The target is aminoglycoside N(6')-acetyltransferase type 1, from Bacillota.

Target sequence: MNIRQATEADVLEVARLALMLWPEHSMHAIALEIYETINSKQGAFFLAYDEEVKEAVGFSQVSLRNDYVEGTKNTPVGYLEGLFVLEGYRLRGIGQELLRQCEDWARAHECEEFASDCELSNVESLNFHSRVGFKEANRIICFTKSLVE

Starting binder, the first baseline: GRTFTLLLVPQEGETDEEFLEQNIKHIEDPEIKEKAEEIMEEIIDYLNDNGWDEVIGTDEFLDYIRDNFNVKDIISDDGVVQVVFNVD

Predicted structure:
């Protein structure tokens, strides 16, 4: 298993995996976001690649957040925006290695704190965050109100 | 050799100039930025002549790109086209 940072030449390969994590997005929107993120250097993507079948099997996304992040005291904060591993490749340490690459990237960008979030109903994500060393900082209830009829 | 990538994703309400700028604004190397701008202008002319939505992402469009520029790699998915160009 080879894990490496994605370049702008990897945008569509990352986008295909990212749509599995965020299926409500379009290829157009997510590919452009990935392209802009890589080229602005305000974040990074990492690919896990199975060299035997020559296929990407997982990805992770880290960003720099300069605004308030729940439970943190410093800026910038390294932020795990997404992490996804194909079902057949889970429980092999790939997710932990993808996370480690994001953490190393954040350290190289002067971050002292690393953060993430997940939906309360997502028990798998809650368990993963706990196992890989995150400490629960807070739980929030989000409200919205439409101003359009 | 040196390479650069353009991601061709036209957006609703985007002018030709905005489409061009979106693809090159992050390029810092002046030589590469100039090449990318020239390539984008030629692609935009082609799309204007042939119909943007009817052409982008088709095999004919991909062949046009391969035949007219120094292409290392080109792929498309769902109307998004990713092209890796050789600088030299």
């Amino acid at each position: 298993m080879n894990i490496r940072q994605a370049t702008e030449a990897d945008v569509l390969e990352v986008a295909r995996l990212a749509l599995m994590l965020w299926p409500e997005h379009s290829m157009h929107a997510i590919a452009l976001e990935i392209y802009e993120t890589i080229n602005s250097k305000q974040g990074a993507f990492f690919l896990a690649y199975d060299e035997e079948v020559k296929e990407a099997v997982g990805f992770s996304q880290v960003s720099l957040r300069n605004d308030y992040v729940e439970g943190t005291k410093n800026t910038p904060v390294g932020y795990l925006e997404g992490l996804f591993v194909l079902e057949g490749y889970r429980l092999r340490g790939i997710g932990q290695e993808l996370l480690r690459q994001c953490e190393d990237w954040a350290r190289a960008h002067e971050c002292e704190e690393f953060a993430s979030d997940c939906e309360l109903s997502n028990v798998e994500s809650l368990n993963f965050h706990s196992r890989v060393g995150f400490k629960e900082a807070n739980r929030i209830i989000c409200f919205t109100k439409s101003l359009v009829e | 050799g040196r390479t650069f990538t353009l991601l061709l994703v036209p957006q609703e309400g985007e002018t030709d100039e905005e489409f061009l700028e979106q693809n090159i604004k992050h390029i810092e190397d002046p030589e590469i930025k100039e090449k990318a701008e020239e390539i984008m202008e030629e692609i935009i002319d082609y799309l204007n002549d042939n119909g943007w939505d009817e052409v982008i992402g088709t095999d004919e469009f991909l062949d046009y790109i391969r035949d007219n520029f120094n292409v290392k790699d080109i792929i498309s998915d769902d109307g998004v086209v990713q092209v890796v160009f050789n600088v030299d």

Every structure and every verdict below comes from computed predictions of the interface; no binding has been measured.

Q: The first variant makes two changes to the binder: leucine 7 to glutamine, in strand 1, and aspartate 78 to glycine, in a loop. How does it compare with the baseline?

A: It is predicted to bind far more weakly, so the baseline stays. In the baseline, Leu7 rests against the target's Val11, Ala31 and Tyr35, while Asp78 touches target Met27 and makes a backbone hydrogen bond to His28. The variant has no reliable predicted placement, so its new contacts cannot be read. Glutamine's polarity probably suits Leu7's largely nonpolar surroundings poorly, though the two changes are not separated.

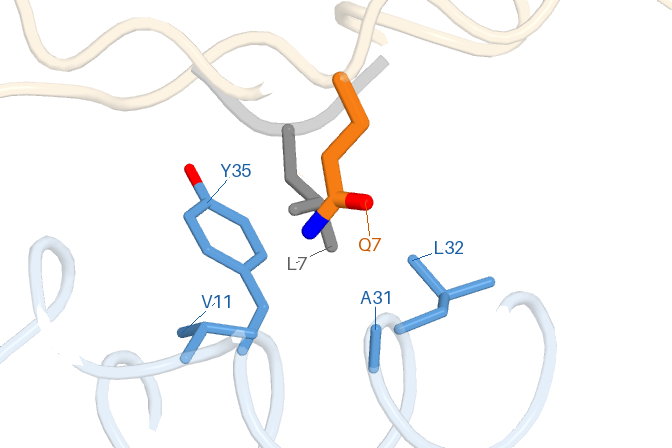
Close-up of leucine 7 to glutamine, with the old side chain in gray, the new one in orange and target residues Val11, Ala31, Leu32 and Tyr35 in blue. These views use one predicted model apiece and draw its polar contacts as dashes; only those that persist from model to model count as bonds in the text.

Q: Asparagine 23 to histidine, in helix 1, is paired with valine 80 to phenylalanine, in strand 3. Is this variant a better or poorer predicted binder?

A: It is a far poorer predicted binder, and neither change is kept. Asn23 originally makes a backbone hydrogen bond to target Tyr35, and Val80 sits against target Leu12, Met27 and His28. The model gives no dependable position for either replacement. Phenylalanine is much larger than valine and may be too bulky for that site, but histidine 23 could share the blame.

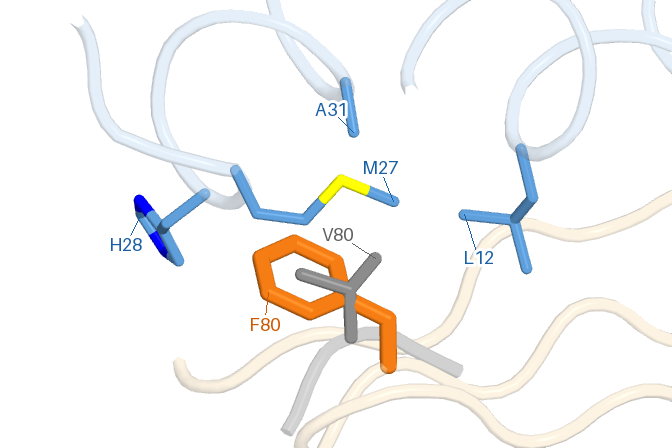
Close-up of valine 80 to phenylalanine, with target residues Leu12, Met27, His28 and Ala31.

Q: Next come leucine 6 to methionine, in strand 1, and aspartate 77 to alanine, in strand 2. What do they do to the prediction?

A: Almost nothing: the variant is computed to be about as favorable as the baseline, which stays in place. Position 6 only grazes target Tyr35 before and after. Asp77 starts with contacts to target Leu12 and Met27 and a salt bridge to Arg16; uncharged Ala77 keeps only the Met27 contact. The backbone hydrogen bond from Asn23 to Tyr35 also disappears. The near-tie suggests that the salt bridge contributes little here, although methionine 6 could be masking a small cost.

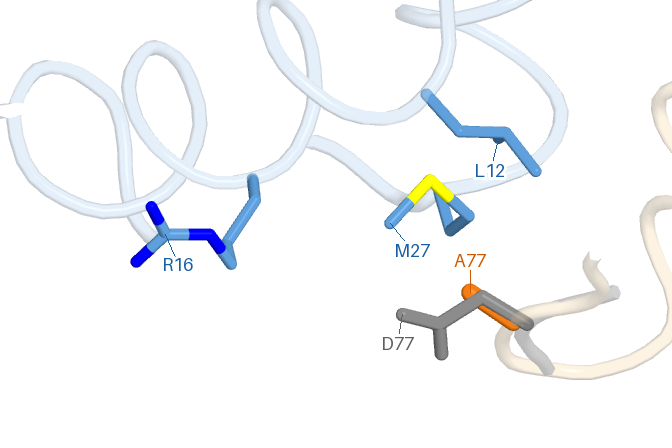
Close-up of aspartate 77 to alanine, with target residues Leu12, Arg16 and Met27.

Q: Phenylalanine 4 to leucine, in strand 1, is combined with aspartate 78 to leucine, in the loop. Which way does the prediction move?

A: The variant is predicted to bind more weakly, and the baseline is unchanged. Phe4 has a marginal contact with target Glu8, which Leu4 does not hold. Leu78 still touches target Met27 but no longer makes the backbone hydrogen bond to His28. Thr5 also gives up its backbone hydrogen bond to Glu8. The loss of these two hydrogen bonds may explain the decline, but the pair of changes cannot be untangled.

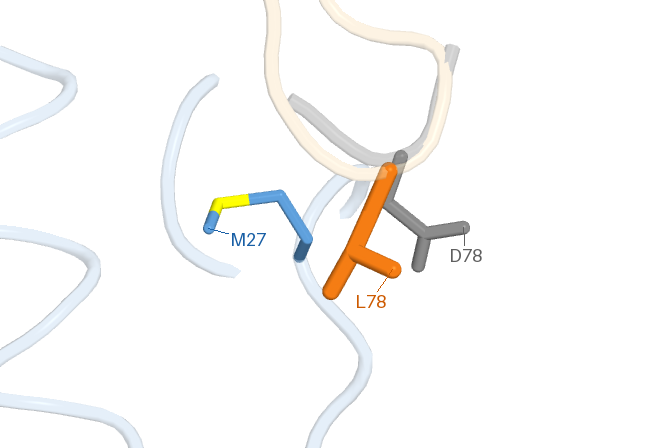
Close-up of aspartate 78 to leucine, with target residue Met27.

Q: Histidine 26 to leucine, in the loop after helix 1, is made together with aspartate 78 to tyrosine. Is the result favorable?

A: No, it is computed to be unfavorable compared with the baseline, which remains. Yet the contacts do not shrink. His26 touches target Asn39, and Leu26 reaches Glu36 and Ser40 as well. Tyr78 preserves both the contact with target Met27 and the backbone hydrogen bond to His28. Leucine's nonpolar side chain may be a poor match for its polar neighbors, but the contacts alone do not explain the result.

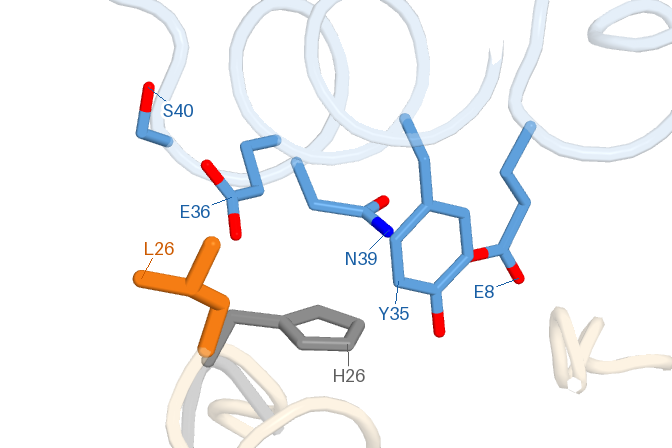
Close-up of histidine 26 to leucine, with target residues Glu8, Tyr35, Glu36, Asn39 and Ser40.

Q: Four changes now arrive together: threonine 5 to isoleucine, leucine 6 to tyrosine, histidine 26 to leucine and aspartate 77 to glycine. What is the verdict?

A: This is a far poorer predicted binder, and none of the four is carried forward. In the baseline, Thr5 lies against target Glu8 and makes a backbone hydrogen bond to it, Leu6 brushes Tyr35, His26 meets Asn39, and Asp77 touches Leu12 and Met27 while pairing with Arg16. The variant's pose is too uncertain to show what replaces these contacts. Isoleucine lacks threonine's polar group, which may matter beside charged Glu8, but no single change can be held responsible.

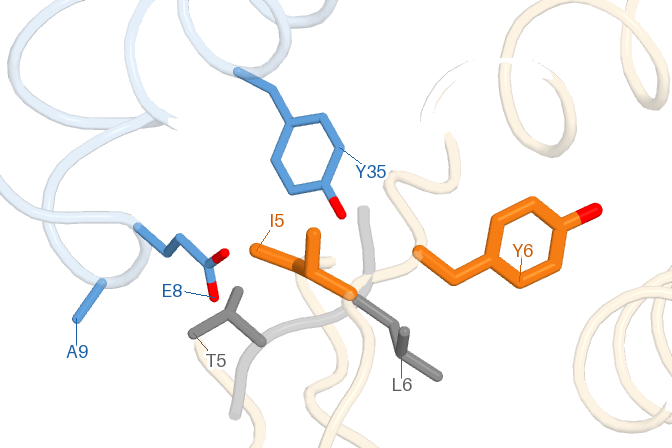
Close-up of threonine 5 to isoleucine and leucine 6 to tyrosine, with target residues Glu8, Ala9 and Tyr35.

Q: Glutamine 11 to arginine, in a loop, joins serine 76 to lysine, in strand 2. Does either added positive charge shift the balance?

A: The pair makes no clear difference, and the baseline holds. Gln11 rests on target Leu32, whereas Arg11 has no stable contact with the target. Leu7, however, now touches Leu32. Position 76 stays at the margin, only skimming target Leu12 and Arg16 with either side chain. The new Leu7 contact may make up for the one lost at position 11.

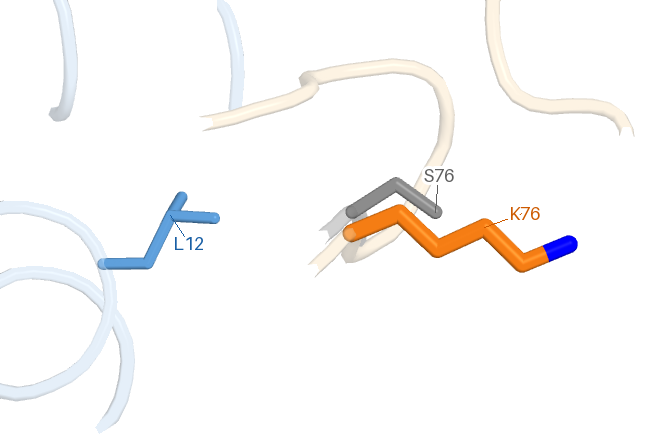
Close-up of serine 76 to lysine, with target residue Leu12.

Q: Consider phenylalanine 4 to asparagine, leucine 7 to tryptophan, valine 9 to asparagine and glutamine 22 to lysine, all in one variant. Does it bind more tightly or more weakly in the prediction?

A: Far more weakly; all four changes are dropped. Before them, Phe4 lightly touches target Glu8, Leu7 contacts Val11, Ala31 and Tyr35, Val9 meets His28, and Gln22 lies on Leu32. No trustworthy arrangement of the new side chains emerges. Tryptophan is much larger than leucine and may not fit at position 7, but the other three changes leave that unproven.

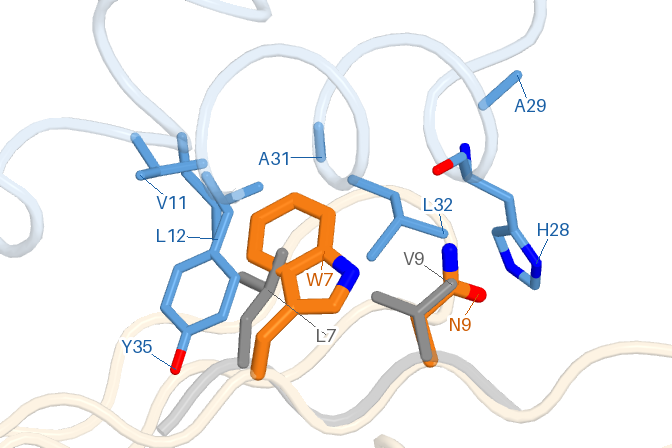
Close-up of leucine 7 to tryptophan and valine 9 to asparagine, with the variant laid onto the earlier design's pose and target residues Val11, Leu12, His28, Ala29, Ala31, Leu32 and Tyr35.

Q: Leucine 6 to tyrosine and valine 9 to leucine both leave strand 1 and its following loop with larger side chains. Do they help?

A: They do not: the variant is computed to be far less favorable, and the baseline stands. Tyr6 loses the faint contact that Leu6 has with target Tyr35. Leu9 keeps Val9's contact with target His28 and adds Leu32, while the binder's Glu28 gains a salt bridge to target Lys41. Those gains do not explain so large a drop, and the contacts leave its cause open.

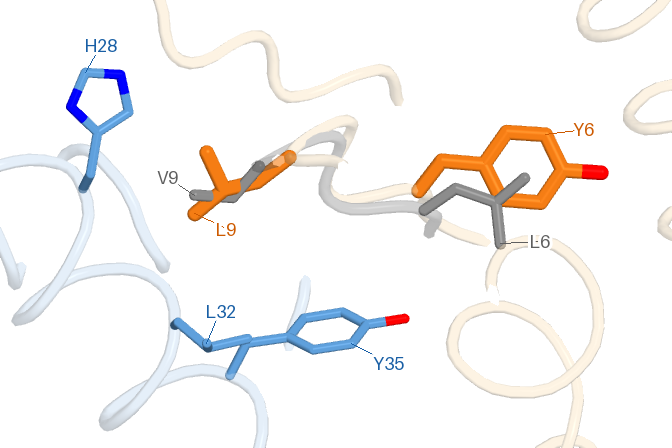
Close-up of valine 9 to leucine and leucine 6 to tyrosine, with target residues His28, Leu32 and Tyr35.

Q: What happens when leucine 6 to arginine, glutamine 11 to glutamate, glutamine 22 to aspartate and histidine 26 to phenylalanine are combined?

A: The combination is a poorer predicted binder, so the baseline is retained. Arg6 gains a salt bridge to target Glu8 and a hydrogen bond to Tyr35. Glu11 still touches Leu32, and Phe26 extends His26's contact with Asn39 to Glu36 and Ser40. Against this, Asp22 loses Gln22's contact with Leu32, and Asn23 loses its backbone hydrogen bond to Tyr35. Aspartate is shorter than glutamine, which may be why it misses Leu32. Evidently, new contacts do not guarantee a better prediction.

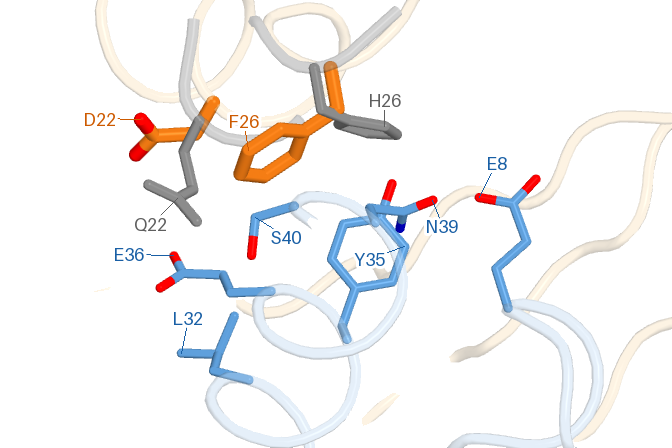
Close-up of histidine 26 to phenylalanine and glutamine 22 to aspartate, with target residues Glu8, Leu32, Tyr35, Glu36, Asn39 and Ser40.

Q: Here leucine 7 to tryptophan is paired with only one other change, aspartate 78 to asparagine. Where does the variant land?

A: It is predicted to bind far more weakly than the baseline, which does not move. Leu7's contacts with target Val11, Ala31 and Tyr35 are at stake, as are Asp78's contact with Met27 and backbone hydrogen bond to His28. The binding pose is again unresolved. Tryptophan's bulk is a plausible problem at position 7, while asparagine 78, similar in size to aspartate but uncharged, cannot be ruled out as a contributor.

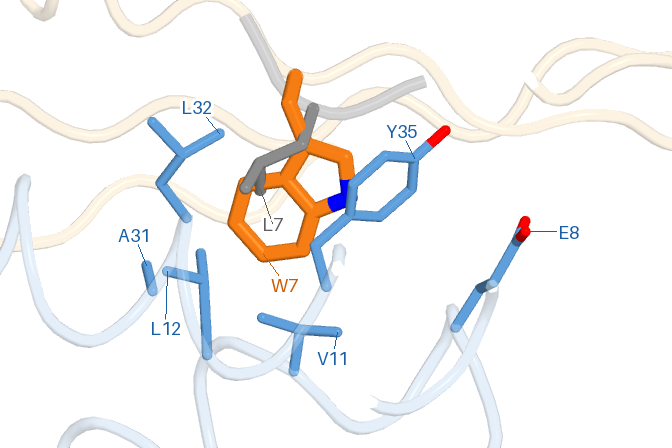
Close-up of leucine 7 to tryptophan, with target residues Glu8, Val11, Leu12, Ala31, Leu32 and Tyr35.

Q: One variant carries threonine 5 to tyrosine, valine 9 to glutamine, histidine 26 to arginine and glutamine 82 to tryptophan, the last in strand 3. Is it an improvement?

A: It is a far poorer predicted binder, and the baseline keeps its original residues. Gln82 is a busy position: its side chain hydrogen-bonds to the backbone of target Ala9, Val11 and Leu12, and it also lies against Ala9 and Leu12. Thr5 engages Glu8, Val9 meets His28, and His26 touches Asn39. None of the replacements can be placed with confidence. Tryptophan is bulkier than glutamine and less able to form several hydrogen bonds, a likely handicap at 82, though three other changes accompany it.

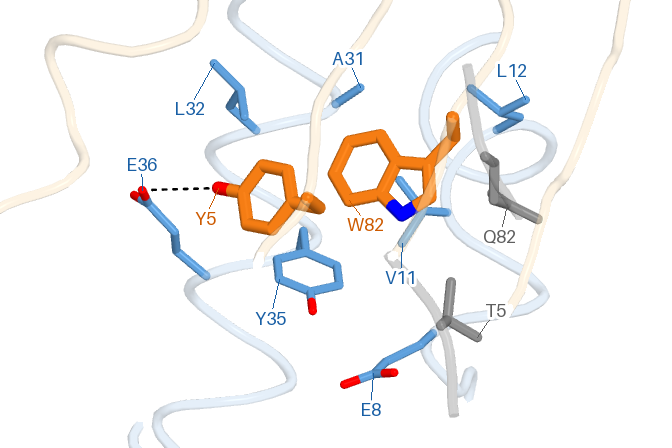
Close-up of glutamine 82 to tryptophan and threonine 5 to tyrosine, with target residues Glu8, Val11, Leu12, Ala31, Leu32, Tyr35 and Glu36.

Q: Glutamine 22 to arginine, in helix 1, is tested with isoleucine 75 to alanine, in strand 2. How does this variant fare?

A: It is predicted to bind more tightly, and both changes enter the new baseline. Arg22 keeps Gln22's contact with target Leu32. Ala75, with its smaller side chain, only lightly touches Leu12, where Ile75 made a fuller contact. The contacts therefore do not reveal the source of the gain, and nothing shows which change supplies it.

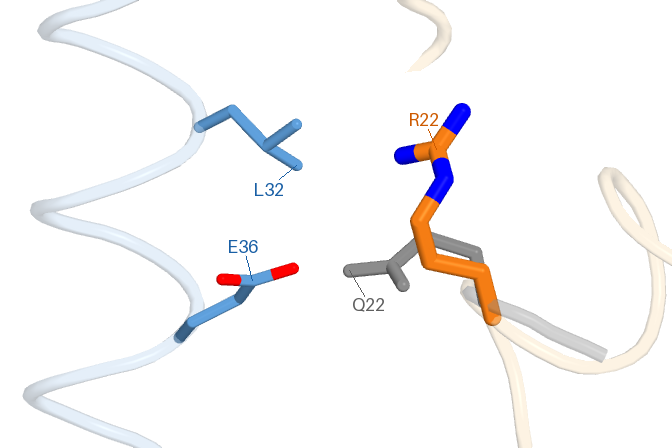
Close-up of glutamine 22 to arginine, with target residues Leu32 and Glu36.

Q: Starting from that baseline, four more changes are made: leucine 6 to phenylalanine, glutamate 41 to aspartate in helix 2, serine 76 to valine, and valine 87 to alanine in a loop. What is their joint effect?

A: The variant is a better predicted binder, and all four changes join Arg22 and Ala75 in the baseline. Directly, little changes: Phe6 still only skirts target Tyr35, Val76 still only skirts Leu12, and positions 41 and 87 have no steady target contact. Elsewhere, Val9 gains Leu32 and Asn23 gains a further hydrogen bond to Tyr35, while His26 loses contact with Tyr35. Those two gains may contribute, but the benefit cannot be assigned to any one change.

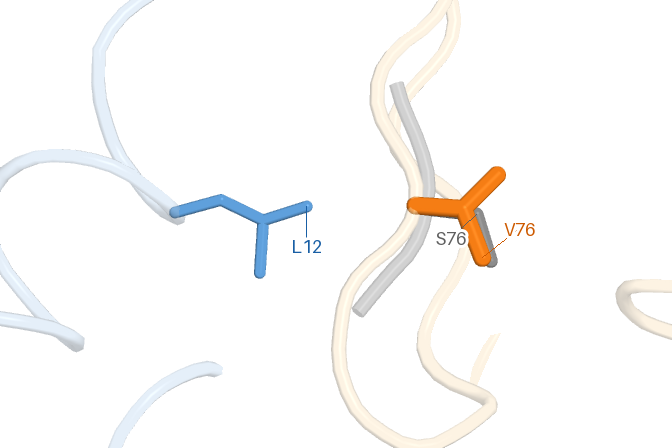
Close-up of serine 76 to valine, with target residue Leu12.

Q: Against the updated baseline, phenylalanine 6 to valine, arginine 22 to phenylalanine, glutamine 82 to isoleucine and valine 84 to methionine are introduced. Better or poorer?

A: Far poorer in the prediction, so the updated baseline remains. Ile82 touches target Val11 and Leu12 but loses all of Gln82's hydrogen bonds to the target backbone. Met84 has a weaker hold on Ala9 than Val84. Phe22 adds Tyr35 and Glu36 to the Leu32 contact, and the binder's Glu12 gains a contact and hydrogen bond with His28. Meanwhile Thr5 loses its backbone hydrogen bond to Glu8, Leu7 its contact with Val11, and Gln11 its contact with Leu32. Isoleucine's nonpolar side chain cannot replace Gln82's hydrogen bonds, a likely part of the cost.

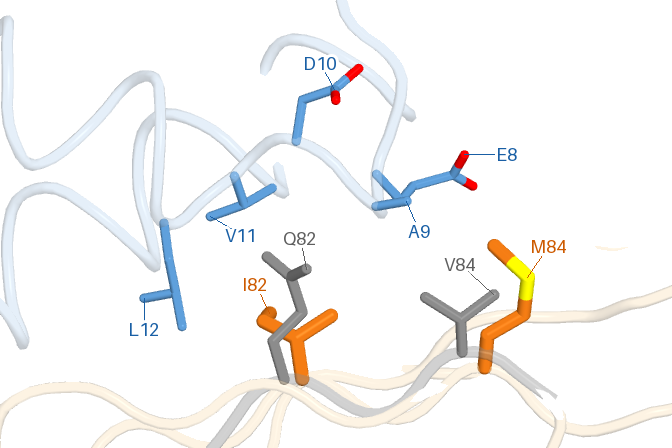
Close-up of glutamine 82 to isoleucine and valine 84 to methionine, with target residues Glu8, Ala9, Asp10, Val11 and Leu12.

Q: Phenylalanine 6 to isoleucine, leucine 7 to tyrosine, glutamate 28 to leucine and aspartate 78 to asparagine form the next variant. What does the model say?

A: It computes a far less favorable interface, and the baseline is kept. There, Leu7 lies against target Val11, Ala31, Leu32 and Tyr35, Glu28 forms a salt bridge with Lys41, and Asp78 contacts Met27 and makes its backbone bond to His28. Phe6 has only a glancing contact with Tyr35. The variant's own contacts are not dependable. Leucine 28 cannot carry the charge needed to pair with Lys41, a probable loss, but its share of the decline is unknown.

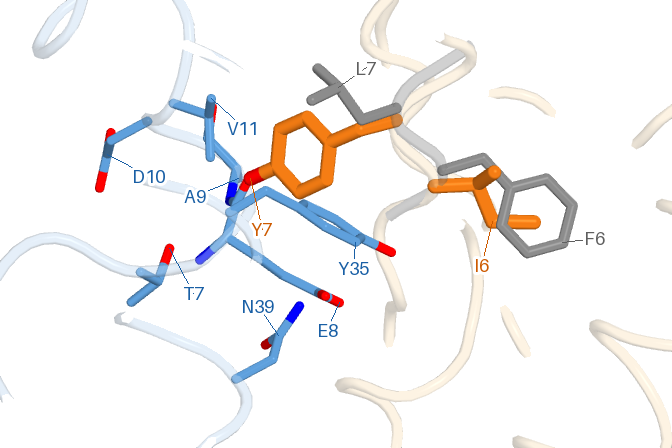
Close-up of leucine 7 to tyrosine and phenylalanine 6 to isoleucine, with the variant laid onto the earlier design's pose and target residues Thr7, Glu8, Ala9, Asp10, Val11, Tyr35 and Asn39.

Q: How does the baseline respond to phenylalanine 4 to tryptophan, phenylalanine 6 to glutamate, histidine 26 to glutamine and aspartate 78 to glycine?

A: Unfavorably: the variant is predicted to bind more weakly, and the changes are set aside. Trp4 and Glu6 keep only the slight contacts of their predecessors, with target Glu8 and Tyr35. Gln26 still touches Asn39 but exchanges His26's hydrogen bonds to Glu8 and Asn39 for one to Tyr35. Gly78 has just a faint contact with Met27 and His28. Arg22 also loses Leu32, and Asn23 loses its hydrogen bonds to Tyr35. Glycine's lack of a side chain probably explains the thinner contact at 78, but not necessarily the whole result.

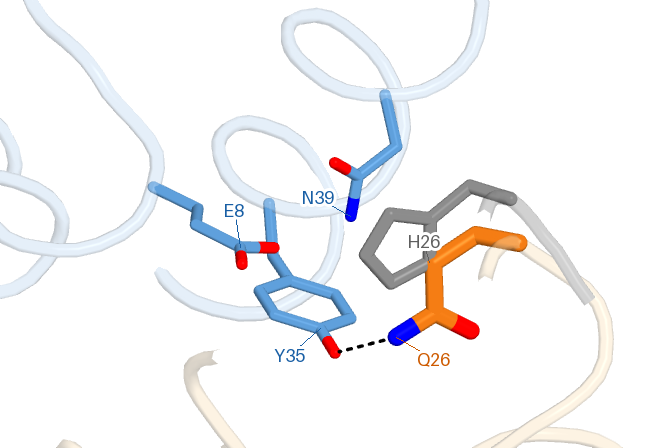
Close-up of histidine 26 to glutamine, with target residues Glu8, Tyr35 and Asn39.

Q: Threonine 5 to lysine, glutamate 28 to aspartate, alanine 75 to methionine and glutamine 82 to arginine are now tried together. What is the outcome?

A: A far poorer predicted binder; the baseline is left intact. It has Thr5 making backbone hydrogen bonds to target Glu8 and Tyr35, Glu28 paired with Lys41, Ala75 lightly touching Leu12, and Gln82 hydrogen-bonded to the backbone of Ala9, Val11 and Leu12. The variant yields no pose firm enough to compare. Arginine is larger than glutamine and charged, so it may fit poorly at 82, but the four changes cannot be judged separately.

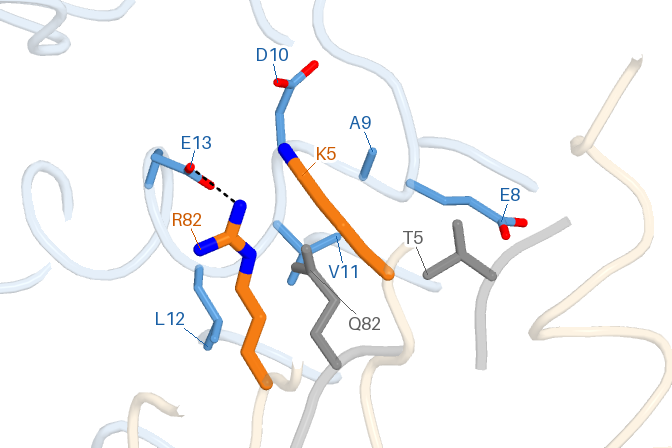
Close-up of glutamine 82 to arginine and threonine 5 to lysine, with target residues Glu8, Ala9, Asp10, Val11, Leu12 and Glu13.

Q: Which design is the best overall, and what does it carry?

A: It is the baseline with phenylalanine 6, arginine 22, aspartate 41, alanine 75, valine 76 and alanine 87, and it is predicted to bind far more tightly than the starting design.

Best design: GRTFTFLLVPQEGETDEEFLERNIKHIEDPEIKEKAEEIMDEIIDYLNDNGWDEVIGTDEFLDYIRDNFNVKDIAVDDGVVQVVFNAD

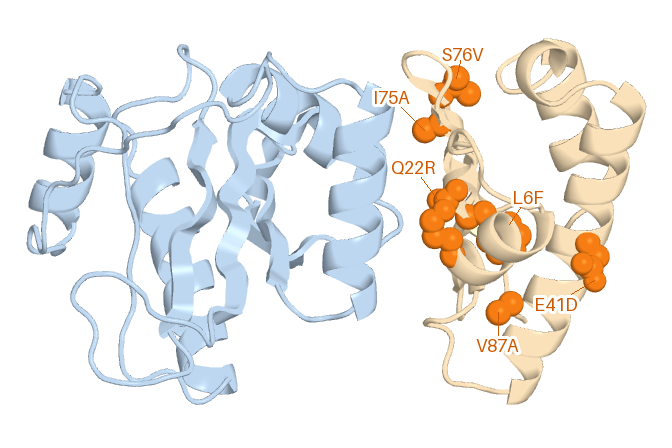
The whole final complex, with the target in pale blue, the binder in pale orange and the side chains that differ from the start shown as orange spheres.

Q: What does this target want from a binder?

A: The predictions favor a compact nonpolar core with well-placed polar contacts around it. Leucine at 7 suits the target's Val11, Ala31, Leu32 and Tyr35; variants with glutamine, tryptophan or tyrosine there all fall far behind, always with companion changes. Valine at 9 and 80 serves the surface around His28, with Leu12 and Met27 also near 80. Larger or more polar replacements at 9, and phenylalanine at 80, appear only in losing combinations.

Glutamine at 82 is worth keeping for its side-chain hydrogen bonds to the target backbone at Ala9, Val11 and Leu12. Tryptophan, isoleucine and arginine all accompany large predicted losses. Threonine 5, asparagine 23, histidine 26 and aspartate 78 also look best left alone, although none is tested by itself. Glutamate 28 offers a charge partner for Lys41, and arginine 22 keeps contact with Leu32 in the best design.

The margins allow more freedom. Position 6 accepts phenylalanine in the best design, and methionine there accompanies a near-tie. Positions 11 and 76 tolerate a joint change to positive residues, and Asp77's salt bridge to Arg16 seems dispensable. What to avoid is polarity or excess bulk at the leucine 7 core, loss of Gln82's hydrogen bonds, and the assumption that more contacts mean tighter predicted binding.